# Substitutions in a nanobody against an Xre family regulator

A tryptophan, the only one in the target sequence, lay in a helix near the N-terminus and formed part of the binding site. The target was an Xre family transcriptional regulator from Weissella, and the binder was a nanobody. All structures and outcomes described here were computed predictions, untested by experiment.

Target sequence: MARTWNEITADYRSNANPETMLIVDALTELVVRRIDLGLTQAEVAKRANVPQSTIARIESLNKGLPSLKSLVKYANAVEIDLRLALIPFEDEAKN

Starting nanobody: QVQLQESGGGLVQSGGSLRLSCAASRNIDSFLALGWYRQAPGNQRELVASIFPPGITKYVDSVKGRFTISRDIAENTVYLQMNSLNPEDTAVYYCKGYLYRRDDGPAYWGKGTQVTVSS

In silico complex, binder last:
Amino acid sequence: MARTWNEITADYRSNANPETMLIVDALTELVVRRIDLGLTQAEVAKRANVPQSTIARIESLNKGLPSLKSLVKYANAVEIDLRLALIPFEDEAKN
Amino acid sequence: QVQLQESGGGLVQSGGSLRLSCAASRNIDSFLALGWYRQAPGNQRELVASIFPPGITKYVDSVKGRFTISRDIAENTVYLQMNSLNPEDTAVYYCKGYLYRRDDGPAYWGKGTQVTVSS
Repeated sequence: MARTWNEITADYRSNANPETMLIVDALTELVVRRIDLGLTQAEVAKRANVPQSTIARIESLNKGLPSLKSLVKYANAVEIDLRLALIPFEDEAKN
Repeated sequence: QVQLQESGGGLVQSGGSLRLSCAASRNIDSFLALGWYRQAPGNQRELVASIFPPGITKYVDSVKGRFTISRDIAENTVYLQMNSLNPEDTAVYYCKGYLYRRDDGPAYWGKGTQVTVSS
């Protein structure tokens, strides 16, 4: 039986620290994008010029969190330009 | 097979409110994500709101502050509360669900429910 996304991410979500959640949430949205495009893991791997096992490992989270480099490769393969946004605290910067 | 069924659409005056429901045929915790999309005549379907486990929500700018997506796990239902409606919100509203699969992650659409906002 295939694991649900909740089952795959459970250990990381129970930890709930900010950096873990940032990566898990970003990966979640990338997998949604893959499904929206109708792409398999193998097709993403082909676009990213990596083995399918690399994409499978990223999505399984079995070997820890994916690196930023891995997330960027995945994002490009699903037609997302992954960017970091730095958002200043509101209001206080005006004074 | 997964089924999504929307309800709650209708005709409402500008400034009014509606609550849409999307009932799922399986536990909504099994979904990678659930979302509401809408399609006005002559336009492409567009995202309105998404809900991601464990309850993270996202909205397009045009509905932010007016619409709220939520879920009731016990009822296997996702809701879209729509307040301060205007005629530009007139569209068929669709529920979309994403199931995780490594080989091909299918997305499932509901049949849609019409929302019409009169001036």

Residues are numbered sequentially along each chain, without an antibody numbering scheme. In the starting model, binder L32 in CDR1 and Y100 in CDR3 both rested against that tryptophan, target W5. Binder K58 and K96 formed salt bridges with target E29 and D36, respectively. Each mutant of the binder was made from the best design so far, called the baseline, and compared with it.

(1) I56R replaced a CDR2 isoleucine that only grazed target D25. The mutant's predicted affinity went up. The arginine lay against target D25 and formed salt bridges with both D25 and E29, suggesting that a long, positive side chain suited this acidic patch better than a hydrocarbon. I56R entered the baseline.

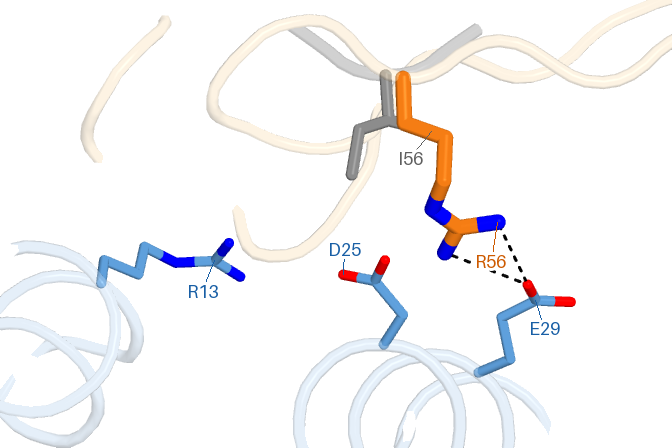
I56R, with the old side chain in gray, the new one in orange, and target R13, D25 and E29 in blue. Only one of the repeated predictions is pictured each time, with dashes for its possible hydrogen bonds; some don't hold up in repeat predictions, and the text doesn't count them.

(2) D103N removed the charge from a CDR3 residue that made backbone hydrogen bonds to target R34 and Q41. It made little difference to predicted binding and was not kept. The asparagine merely brushed target T40, and the contacts did not explain why losing those bonds cost so little.

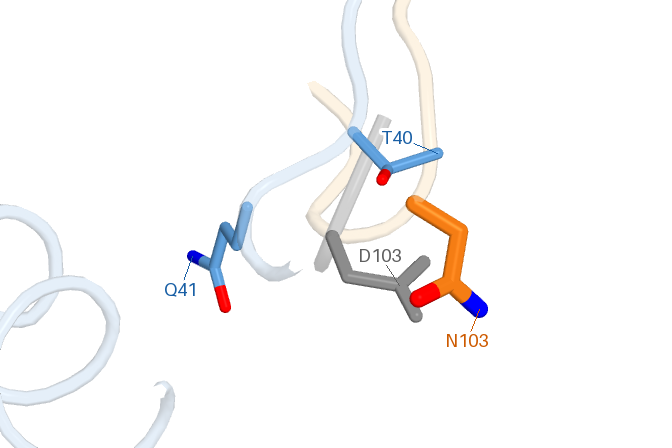
D103N beside target T40 and Q41.

(3) S30D/F52R/A107V altered all three loops. Binder F52 had packed against target T28 and E29, while S30 skimmed target T4 and N6, and A107 skimmed target I35. With these substitutions, affinity was expected to fall. D30 settled against target T4, R52 paired with target E29, and V107 remained peripheral. Packing on target T28 was lost from both binder positions 52 and 32, which may have outweighed the new salt bridge.

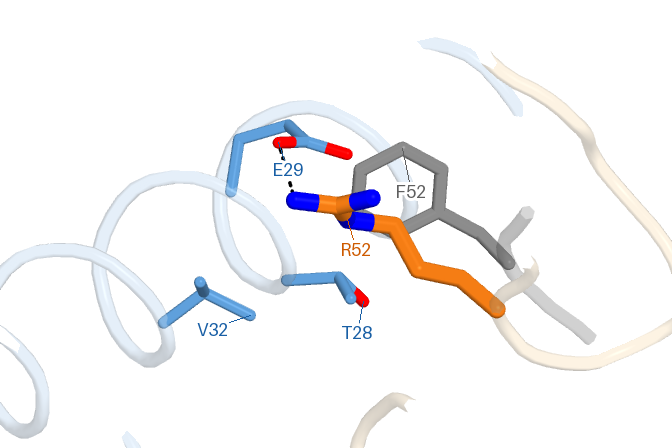
F52R with target T28, E29 and V32.

(4) Y98N removed a CDR3 ring that covered target V32, I35 and D36 and hydrogen-bonded to D36. Computed affinity went down. The asparagine still bonded to target D36 but supplied none of the packing, so the ring's coverage of this largely hydrophobic surface was probably what mattered.

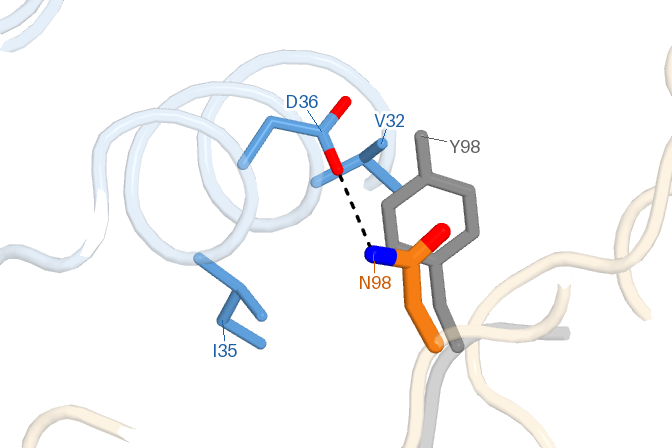
Y98N with target V32, I35 and D36.

(5) F52S/D103W changed the phenylalanine lying on target T28 and E29 and the aspartate whose backbone bonded to target R34 and Q41. The pair hurt predicted binding. S52 scarcely reached target T28, and W103 only grazed target T40. Both positions had given up contacts, so either could have been responsible.

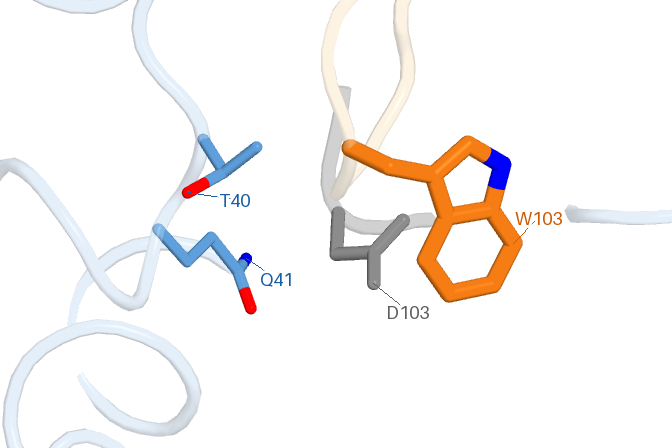
D103W near target T40 and Q41.

(6) R102G/P106M changed two CDR3 residues: an arginine with a backbone hydrogen bond to target Q41, and a proline at the edge of target I35. A binder carrying both substitutions was expected to gain affinity. The G102 backbone bonded to target R34, while M106 stayed marginal. Adding glycine and removing proline may each have let the loop settle more comfortably, and both substitutions were carried forward.

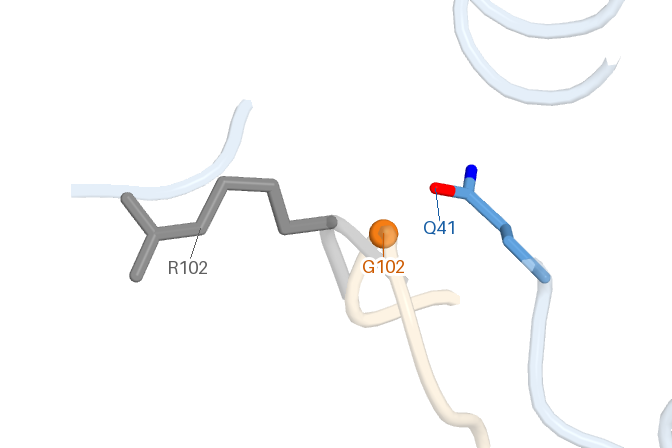
R102G beside target Q41.

(7) L32M/F52Y/P53D replaced the leucine lying against target W5, T28, V31 and V32, the phenylalanine on target T28 and E29, and a proline whose backbone bonded to target R13. Predicted affinity stayed level, and the baseline stood. M32 preserved the leucine's contacts, Y52 added target V32, and D53 traded the backbone bond for packing on target N6. The conservative changes at 32 and 52 apparently did the same work as the originals.

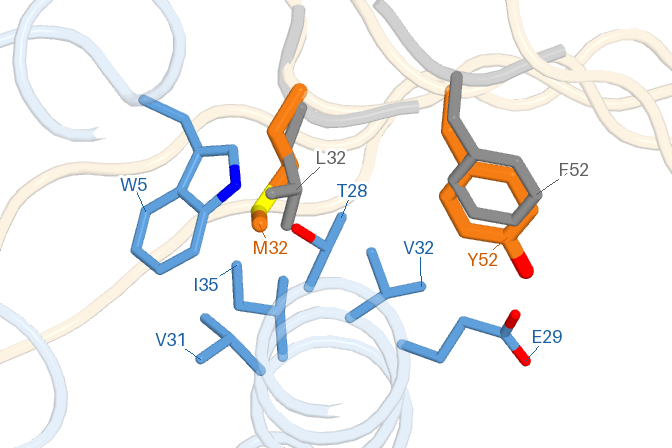
L32M and F52Y among target W5, T28, E29, V31 and V32.

(8) P53V/Y100F replaced the same proline and took the hydroxyl from a tyrosine that contacted target W5, I8, V31 and E59, with a hydrogen bond to E59. This weakened modelled binding. F100 retained the hydrophobic contacts but lost target E59, while V53 exchanged the bond to target R13 for packing on W5 and N6. The missing hydroxyl was a plausible cause, although it was not tested separately.

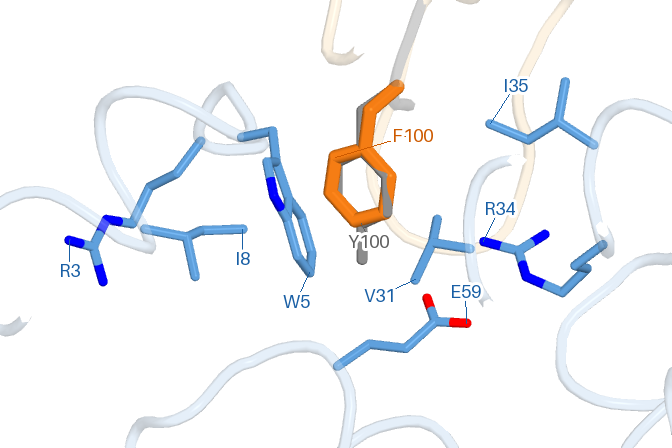
Y100F with target W5, I8, V31 and E59.

(9) Y98F/D103P/M106A changed the tyrosine over target V32, I35 and D36, the aspartate bonded to target R34 and Q41, and the methionine skirting target I35. With all three in place, affinity was predicted to rise. F98 kept the packing without the hydrogen bond, P103 kept the backbone pairing with target Q41, and A106 remained peripheral. The ring again seemed to be the useful part of residue 98, and proline may have steadied the loop, but the credit could not be divided. All three joined the baseline.

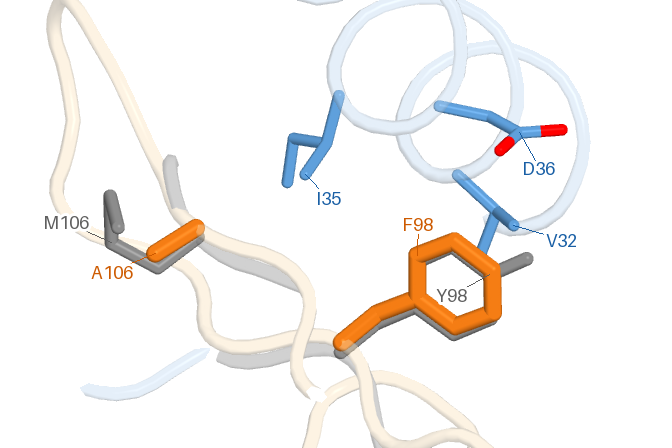
Y98F and M106A with target V32, I35 and D36.

(10) L32F/G102R/P103W enlarged the leucine on target W5, V31 and V32, the glycine now bonded to target R34 and Q41, and the proline paired with Q41. Predicted affinity dropped sharply. The binder could not be placed reliably on the target, so there were no new contacts to interpret. Crowding by three larger side chains was one possibility.

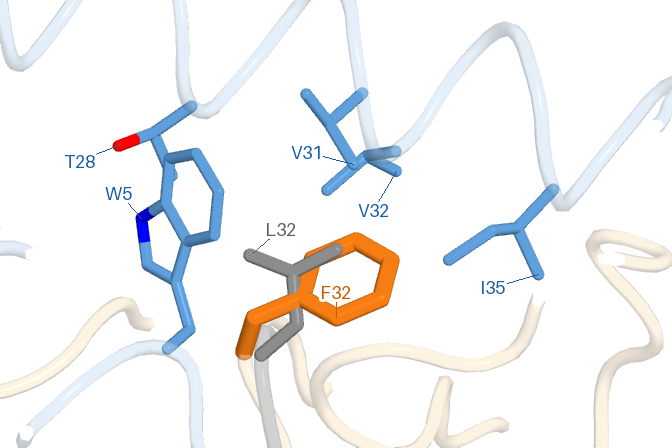
L32F laid onto the baseline's pose, with target W5, T28, V31, V32 and I35.

(11) P54S replaced a CDR2 proline resting against target R13. It left predicted binding about the same and was not adopted. The serine made only glancing contact with target R13, M21 and D25, which suggested that the proline's packing contributed little.

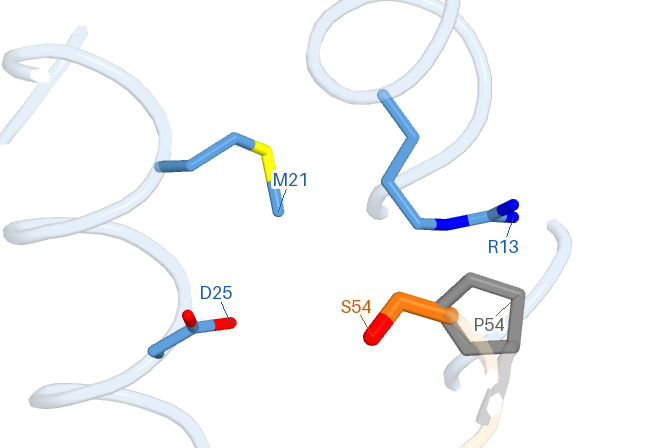
P54S near target R13, M21 and D25.

(12) K96R/P103N/A107W changed the lysine salt-bridged to target D36, the proline paired with target Q41, and the alanine at the fringe of target I35. A binder bearing this set was expected to lose much of its affinity. Yet R96 kept the salt bridge, N103 bonded to target R34 and Q41, and W107 packed against target I35. Binder G102 lost its bond to target Q41, but the contacts hardly explained so large a fall.

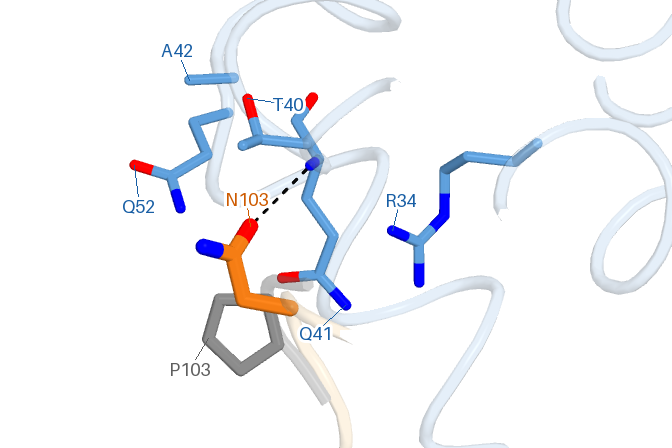
P103N with target R34, T40 and Q41.

(13) P103S replaced only the proline whose backbone paired with target Q41. Computed affinity was flat, and the proline stayed. Serine made the same backbone bond, implying that the proline ring was not essential in this loop.

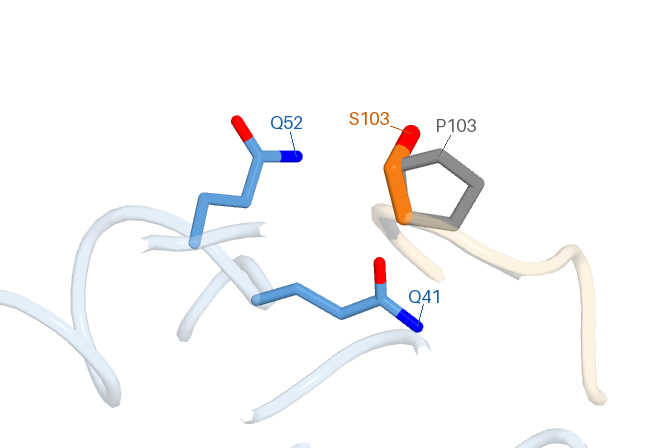
P103S beside target Q41 and Q52.

(14) L32I/P53D/P54L altered the leucine on target W5, V31 and V32, a proline that now just skimmed target N6 and R13, and the proline resting on R13. Together they neither helped nor hurt modelled binding appreciably, and none was kept. I32 held the leucine's contacts and added target T28, D53 met target W5, and L54 lay on target R13. Binder Y100 gained packing on target I35 and lost it on E59, so gains and losses may have cancelled.

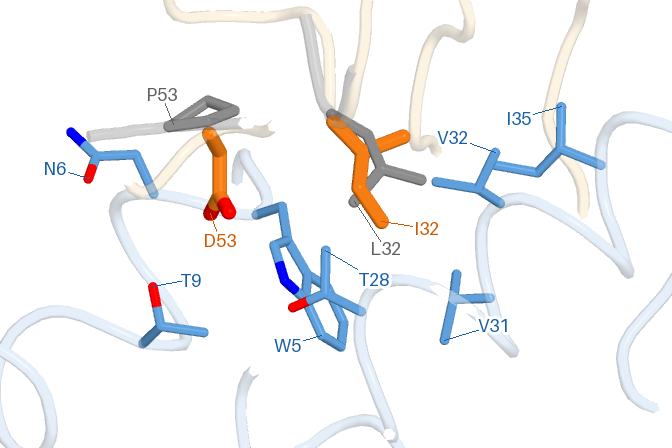
L32I and P53D with target W5, N6, T28, V31 and V32.

(15) D29N/R101M/A107G changed three residues in light contact with target N6, A2 and I35, respectively. With these substitutions, affinity was expected to decline. N29 gained a backbone bond to target N6, and the other two stayed marginal. The cost may have been indirect: despite some new packing elsewhere, binder P54 no longer packed against target R13, and G102 lost its bond to target Q41.

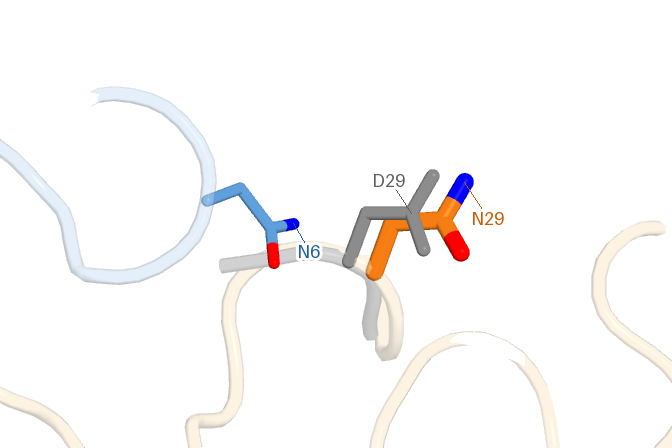
D29N beside target N6.

(16) F52L/L99H/G102Q replaced the ring on target T28 and E29, a leucine grazing target I35, and the glycine bonded to target R34 and Q41. The mutant's predicted affinity went down. L52 and H99 made only faint contacts. Q102 paired with the backbone of target R3 and lay against I8 and S60, while binder P103 lost its pairing with target Q41. Either the missing ring or the rearranged CDR3 contacts could have accounted for the decline.

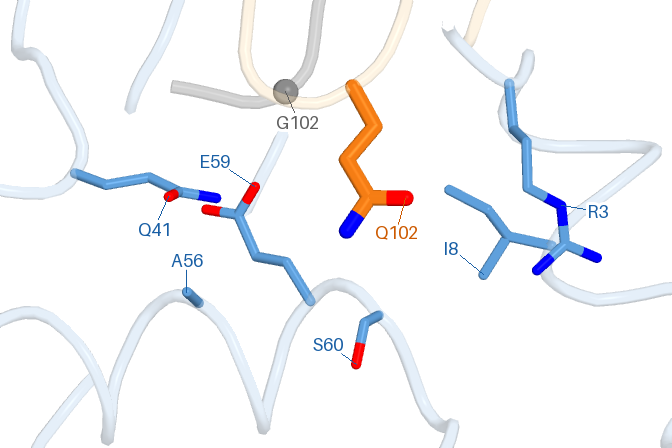
G102Q with target R3, I8, Q41 and S60.

(17) G105L/A106M enlarged two small CDR3 residues at the margin of target I35. It severely hurt predicted binding, and no dependable model of the complex emerged. Because an earlier baseline had tolerated M106, suspicion fell on G105L. The loop may have needed the small size or backbone freedom of glycine there.

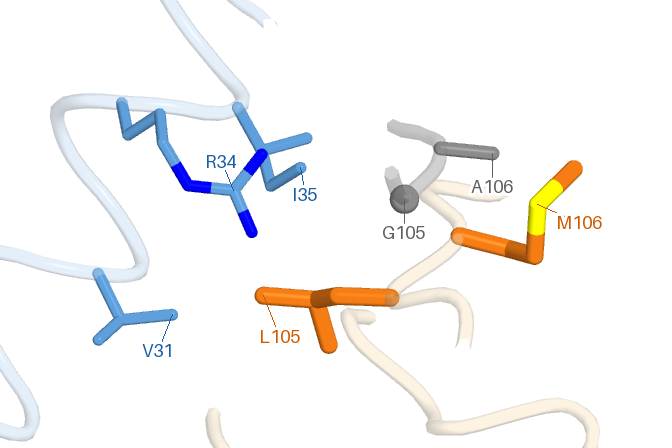
G105L and A106M with target V31, R34 and I35.

(18) F52N, made alone, put a small amide in place of the ring on target T28 and E29. A binder carrying it was predicted to lose affinity. The asparagine only brushed target D25, and binder R56 lost its salt bridge to target E29. The ring therefore seemed both to cover the helix and to support the neighbouring charge pair.

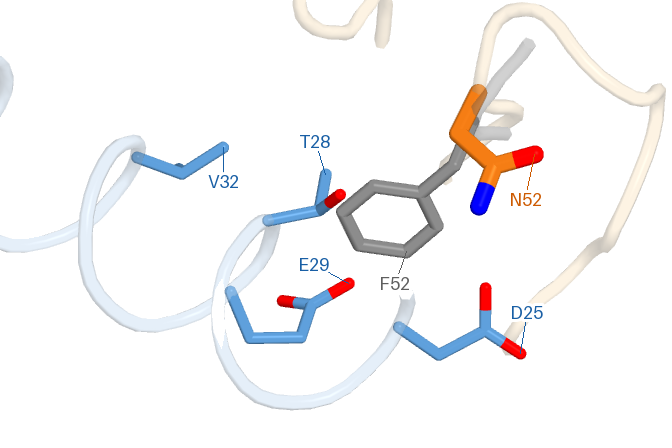
F52N with target D25, T28, E29 and V32.

(19) G102F added a ring at the position whose backbone bonded to target R34 and Q41. Predicted affinity held steady, and the glycine was retained. F102 paired with the backbone of target R3 and packed against target I8, A56, E59 and S60. These gains were probably offset elsewhere, since binder Y100 lost its packing on target E59 and P103 lost its bond to target Q41.

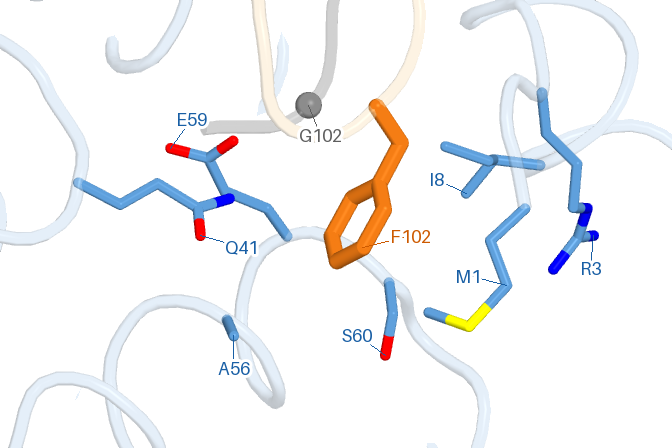
G102F with target R3, I8, Q41, A56, E59 and S60.

The best design was mutant 9, which carried I56R/Y98F/R102G/D103P/P106A relative to the starting nanobody. It was predicted to bind far better than the start, and its interface was modelled with confidence.

Final sequence: QVQLQESGGGLVQSGGSLRLSCAASRNIDSFLALGWYRQAPGNQRELVASIFPPGRTKYVDSVKGRFTISRDIAENTVYLQMNSLNPEDTAVYYCKGFLYRGPDGAAYWGKGTQVTVSS

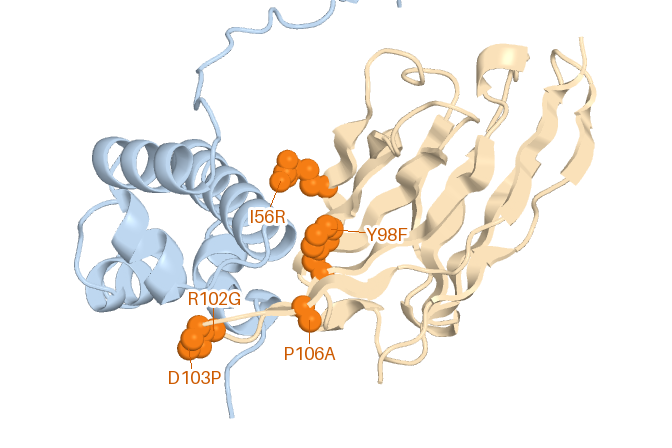
The final complex, with the target in pale blue, the binder in pale orange, and side chains that differ from the start as orange spheres.

The predictions favored a binder that covered the hydrophobic surface formed by target W5, I8, V31, V32 and I35. Binder position 32 suited leucine, with methionine and isoleucine tolerated in combinations. Position 98 did best with an aromatic ring and did not need a hydroxyl, whereas tyrosine was the safer choice at 100, where it bonded to target E59. Position 52, over target T28 and E29, favored phenylalanine or tyrosine, and every mutant without a ring there fared worse.

Around this core, the predictions favored positive side chains facing the target's acids: binder R56 at target D25 and E29, K58 at target E29, and K96 at target D36. Binder positions 102 and 103 held target R34 and Q41 through the backbone and accepted more than one kind of side chain. The changes to avoid were loss of the rings at 52 and 98 and, less certainly because they appeared only in combinations, phenylalanine at 32 and bulky residues at 105 or 107.